Target, ribosomal protein S18 acetylase RimI from Pseudomonadota: MNTLTRHTGAHVREAVIGELVAVQALYAELRPDDPVLAPEDASRLWRGIVDNPYACVVVAEVSGQLGATCMLATIPNLASGGRRIGIVEHVITASAFRRRGFARQVLRHALSLAWAQGCCKVLLLSGVAREEAHGLYESVGFRGDVERGFVAKPAPVTIVRPHTPEQPA

Starting minibinder, 72 residues: MTDAQLLKSRFRNKIAAMRKHRSNAETLKAIRQSIDATEGAKFMSEDKEGSQRVLDFLRAAEARVQAAKDAE

Computed backbone of the complex, before any changes:
């Protein structure tokens, strides 16, 4: 057993279909300004995630409450002998459950799932100013000095009504 | 826990949950996706016997749910 591993009384497992609202509540703590999904859209997306063998949402549960979560997805790869690449997103600890090792436990579980599936590496990106989060990631084996991360986002969507659909010659 | 034990436990829990909350057709689709994922992982695995045990479990689950669907 790694001496850095702590037992916190949490049950670390994959989220189940009935936990959509609880997972959304965790996401809202980190992303309070996200657009609100219609319930039907949220349910459809959640079902797609829970049933996808290439994705999982890991949670740490104590007494029926979710204290932390992360999401692992894997993508196919023709390099590295055909081994998949893992991507981790949405590492979140509920404010009431901080400093109890829950985030570390969900990350270790996600990494174990990635390695068991034959991934050649797992990637995650973190904001450059999030020093506490960086320490957490390093504590489970991520390195921030091996590759440089780049992020691109789509251009903002502009809805424009035509002012003049045609011009006289 | 071995990689095979971890994956088998993962699939057992998912299938049990789906059978409570999903149609047999939806459950079959998910099992088949998991079989495809497991065959890909087995190709890369250092524990091919363990990977085969996971695949055997999934195919047995597939057969049971297919039989349930056929009986509808």
């Amino acid at each position: 057993m790694n001496t850095l591993t702590r037992h916190t009384g949490a049950h670390v497992r994959e989220a189940v279909i009935g936990e959509l609202v609880a997972v959304q509540a965790l996401y809202a703590e980190l992303r309070p300004d996200d657009p609100v999904l219609a319930p039907e859209d949220a349910s459809r997306l959640w079902r797609g995630i829970v049933d996808n063998p290439y994705a999982c949402v890991v949670v740490a549960e104590v007494s029926g409450q979710l204290g932390a979560t992360c999401m692992l997805a894997t993508i196919p790869n023709l390099a590295s002998g055909g081994r998949r690449i893992g991507i981790v997103e949405h590492v979140i600890t509920a404010s009431a459950f901080r400093r109890r090792g829950f985030a570390r436990q969900v990350l270790r579980h996600a990494l174990s799932l990635a390695w068991a599936q034959g991934c050649c590496k797992v990637l995650l990106l973190s904001g450059v100013a999030r020093e506490e989060a960086h320490g957490l990631y390093e504590s489970v084996g991520f390195r921030g000095d091996v590759e440089r991360g780049f992020v691109a986002k789509p251009a903002p969507v502009t809805i424009v009504r035509p002012h003049t659909p045609e011009q006289p010659a | 826990m071995t990689d095979a034990q971890l994956l088998k436990s993962r699939f057992r829990n998912k299938i049990a949950a789906m059978r409570k909350h999903r149609s047999n057709a939806e459950t079959l689709k998910a099992i088949r996706q998991s079989i495809d994922a497991t065959e890909g992982a087995k190709f890369m695995s250092e524990d091919k016997e363990g990977s085969q045990r996971v695949l055997d479990f999934l195919r047995a689950a597939e057969a049971r749910v297919q039989a349930a669907k056929d009986a509808e």

The site on RimI combines the acidic E14 and D51, a loop bearing P53 and Y54, a helical surface from H109 to Q117, and a loop around R83. All structures and outcomes here are computed, and none is measured in the laboratory. Each mutant is made from and compared with the reference, the best design so far, which is initially the starting sequence.

## Mutant 1

When it comes to M18E, D36N and M44L, predicted binding gets worse. In the reference, M18 lies against target D51, M44 meets target G81 and R83, and D36 grazes target Y54. The mutant cannot be placed reliably, so repulsion between E18 and target D51 is only a plausible cause.

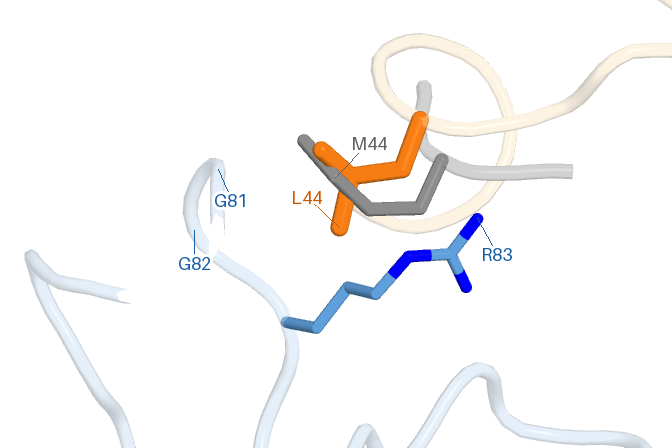
M44L overlaid on the reference pose near target G81, G82 and R83, with the old side chain gray, the new orange and target residues blue. Here and below, any dashes link polar atoms that lie close in one sampled model; only those that persist from model to model count as bonds in the text.

## Mutant 2

After D3L and R22S, the binder is expected to bind as before, and neither is kept. L3 adds target W115 to the existing contact with target A116. S22 gives up packing against target R47 and a salt bridge to target D51, but both S22 and binder H21 now hydrogen-bond to that aspartate, which may compensate.

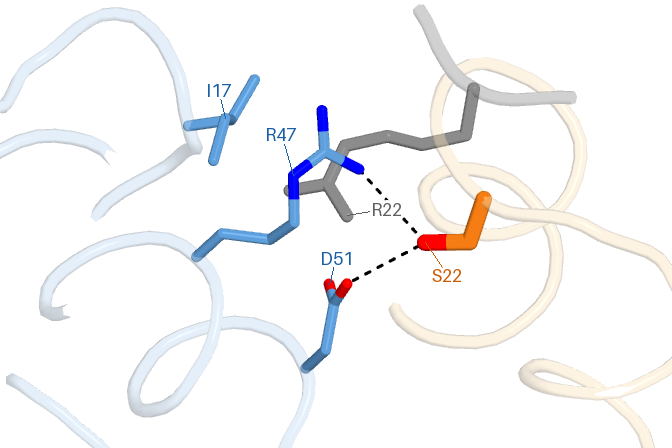
R22S beside target I17, R47 and D51.

## Mutant 3

With F43W, the modelled hold on the target is unchanged, and the reference stays. Neither aromatic ring touches the target consistently, and binder H21 leaves target I17 at no apparent cost.

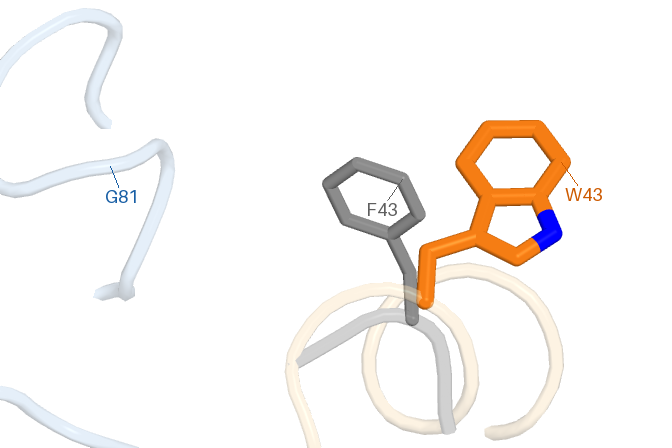
F43W with target G81.

## Mutant 4

For L6S and R22I, predicted binding gets worse. Reference L6 rests on target S112 and L113, while R22 pairs with target D51. No dependable complex emerges, but since an earlier mutant tolerates losing R22, suspicion falls on serine's lack of nonpolar bulk.

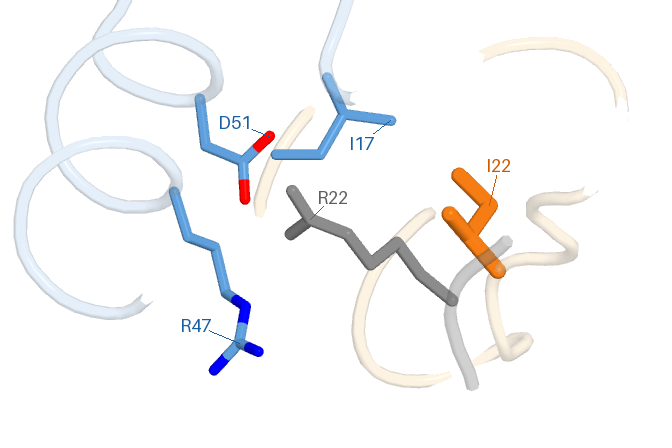
R22I on the reference pose, near target I17, R47 and D51.

## Mutant 5

After D3F, L6V and R10K, the binder is expected to bind more loosely. Its placement is uncertain. Reference R10 forms a salt bridge with target E14 and a hydrogen bond to the target A55 backbone, which lysine may struggle to make together. Shortening L6, or replacing D3 beside target A116, could also contribute.

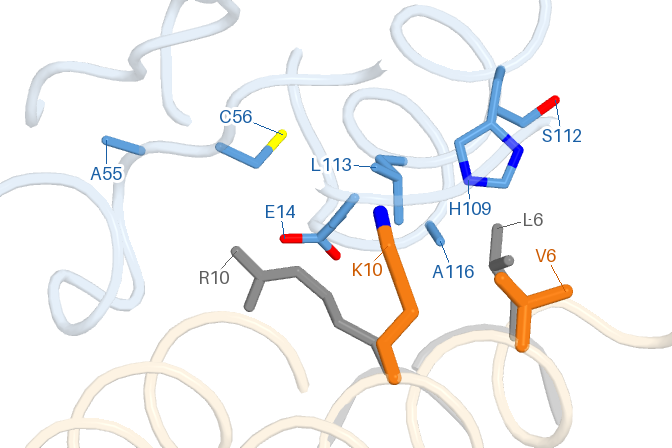
R10K and L6V on the reference pose, near target E14, A55, S112 and L113.

## Mutant 6

With L6F, R22Y and D36E, the computed hold loosens. The new contacts are unresolved. Phenylalanine may fit target S112 and L113 less well than leucine, and tyrosine cannot replace arginine's charge beside target D51.

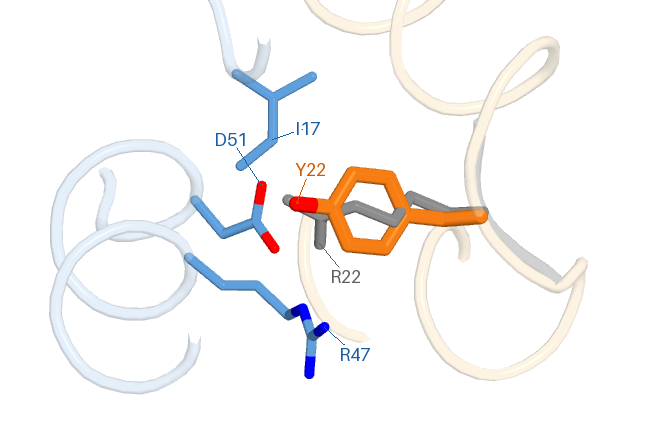
R22Y on the reference pose, near target I17, R47 and D51.

## Mutant 7

Now, when it comes to L7F, predicted binding gets worse. L7 sits against target A116, whose small side chain lets a helix approach closely. The mutant has no trustworthy pose, but this isolated change suggests too little room for a rigid ring.

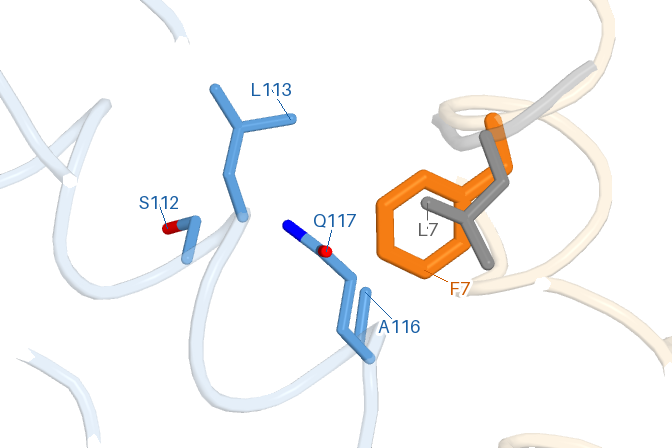
L7F on the reference pose, near target L113, A116 and Q117.

## Mutant 8

After H21S, the binder is predicted to bind as before, so H21 remains. Serine loses histidine's contact with target I17, which therefore appears dispensable.

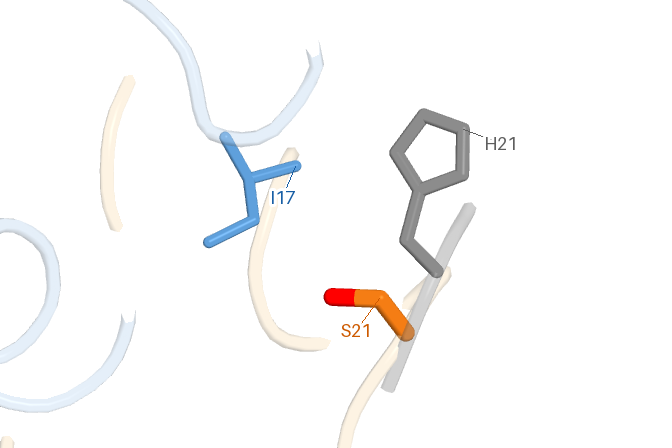
H21S beside target I17.

## Mutant 9

With L6F, M18V and R22W, the modelled hold loosens. These mutations alter the leucine against the target helix and residues facing target D51. Without a reliable structure, disturbed packing cannot be separated from the loss of arginine's charge.

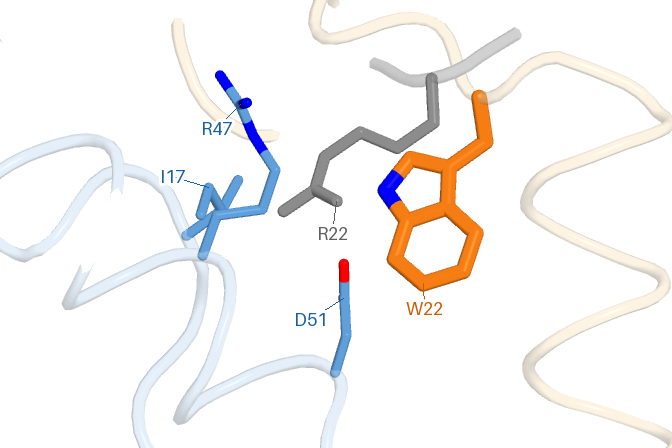
R22W on the reference pose, near target I17, R47 and D51.

## Mutant 10

For K14V, S34R and M44I, predicted binding gets worse. Valine cannot reproduce K14's salt bridge to target E14 or its hydrogen bond to the target V50 backbone. The complex is poorly defined, however, so the changes near target P53 and R83 may share responsibility.

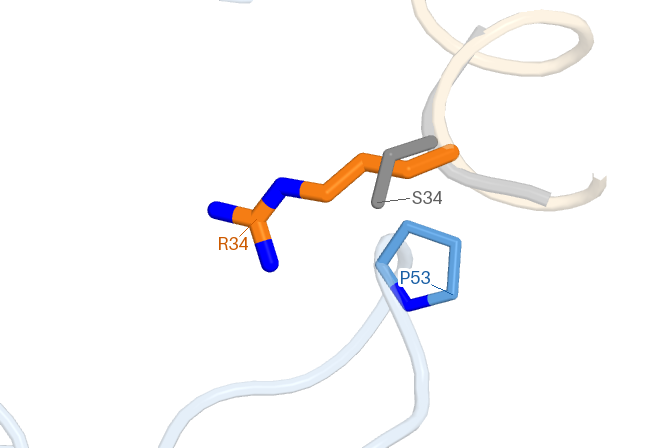
S34R on the reference pose, near target P53.

## Mutant 11

After L6E, R22E and A41S, the binder is expected to bind more loosely. No clear arrangement is found. The reference geometry would put one carboxylate against nonpolar target L113 and another near acidic target D51, both probably unfavorable, while adding a hydroxyl beside target Q117.

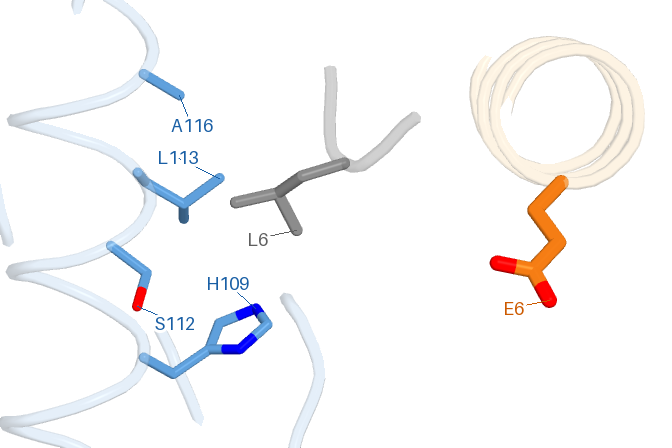
L6E on the reference pose, near target H109, S112 and L113.

## Mutant 12

With A37L and S51Y, the predicted hold tightens greatly, and this mutant becomes the reference. Where A37 reaches only target Y54, leucine also meets target Q117. Y51 hydrogen-bonds to the target A116 backbone, whereas S51 has no stable partner. Both larger side chains seem to span gaps, though their separate contributions are unknown.

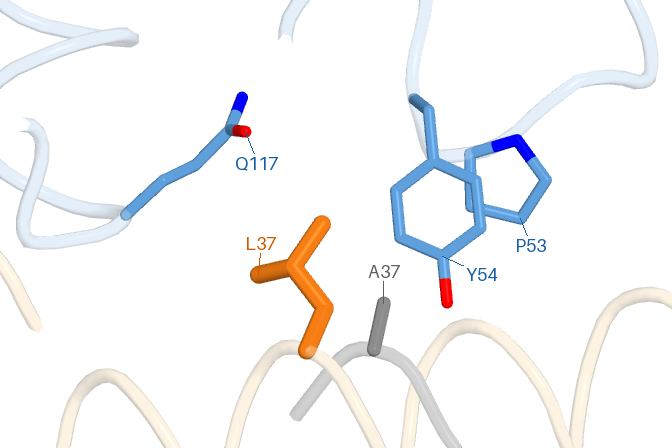
A37L among target P53, Y54 and Q117.

## Mutant 13

When it comes to D3N, predicted binding stays where it was, and the reference stands. Either residue lies against target A116, suggesting that charge matters little here.

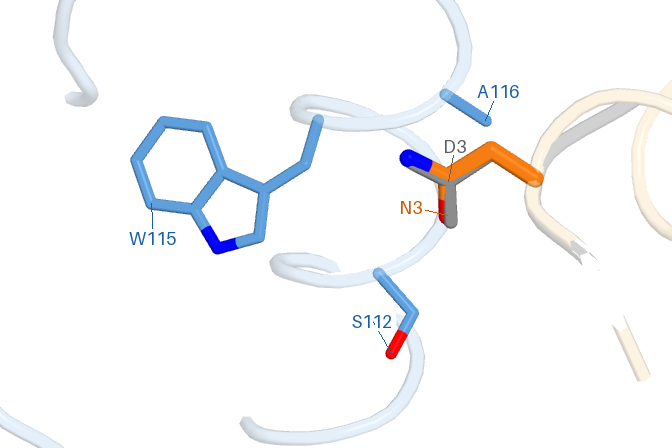
D3N beside target S112, W115 and A116.

## Mutant 14

After M44V, the binder is expected to bind tighter, and the mutation is carried forward. In the current reference M44 only packs against target R83, while V44 adds a hydrogen bond to it through its own backbone. The compact side chain may help the main chain settle there. Leucine and isoleucine appear only alongside other mutations, so neither offers a clean comparison.

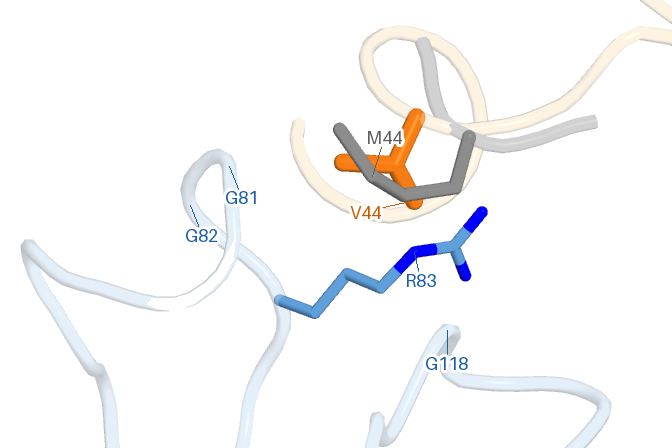
M44V near target G81, G82, R83 and G118.

## Mutant 15

With D3N, K14R and A30F, the computed hold tightens, and all three enter the reference. R14 keeps lysine's bonds to target E14 and V50, and also hydrogen-bonds to the target A15 backbone, as its broad guanidinium group allows. F30 lies against target D51 and P53, which alanine scarcely reaches. N3 still meets target A116 and is neutral alone, so the gain probably comes from R14, F30 or both.

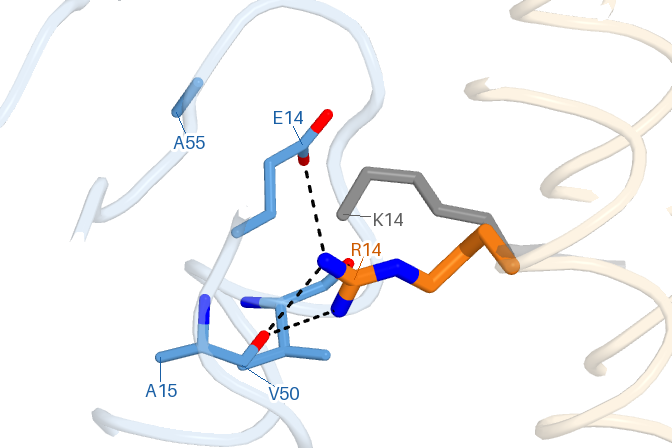
K14R among target E14, A15, V50 and A55.

## Mutant 16

For R14M and D36W, predicted binding gets much worse. Uncharged M14 only brushes target E14, V50 and N52, losing the salt bridge and backbone hydrogen bonds. W36, like D36, hardly engages target Y54, and binder L37 loses its backbone bond to that tyrosine. The missing arginine is the likelier cause.

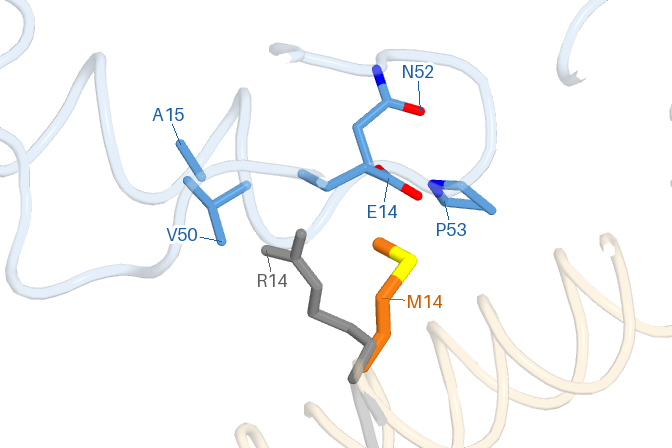
R14M near target E14, A15, V50 and N52.

## Mutant 17

After L7P and R10M, the binder is expected to bind far more loosely. M10 still touches target E14 but loses R10's salt bridge and its hydrogen bonds to the target P53 and A55 backbone. P7 stays against target A116, yet proline may distort the binder's first helix. New contacts from the second helix evidently do not compensate.

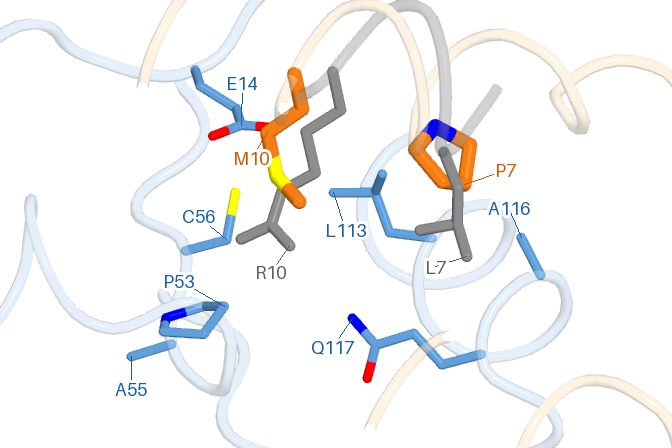
R10M and L7P near target E14, P53, A55 and A116.

## The best design

Mutant 15 ranks highest, with predicted binding far better than that of the starting design. It carries D3N, K14R, A30F, A37L, M44V and S51Y.

Its sequence: MTNAQLLKSRFRNRIAAMRKHRSNAETLKFIRQSIDLTEGAKFVSEDKEGYQRVLDFLRAAEARVQAAKDAE

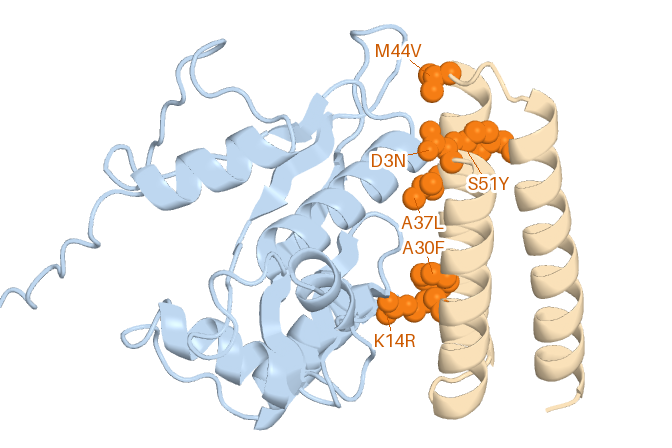
The final complex, with the target pale blue, the binder pale orange and side chains that differ from the start as orange spheres.

The predictions favor arginines at binder positions 10 and 14, where they pair with target E14 and donate hydrogen bonds to nearby backbone. On the same helix, they favor leucines at 6 and 7 against target S112, L113 and A116. The second helix does best with an aromatic ring at 30 beside target P53, leucine at 37 between target Y54 and Q117, and a compact valine at 44 against target R83. Tyrosine at 51 lets the third helix reach the target A116 backbone. Support for F30, L37 and Y51 comes only from combined mutations.

Binder positions 3, 21 and 43 appear tolerant, as does 22 when serine preserves a bond to target D51. The predictions disfavor phenylalanine at 7 and, less directly, replacing L6, putting proline in the first helix, removing the positive charge at 10 or 14, and facing target D51 with acidic side chains.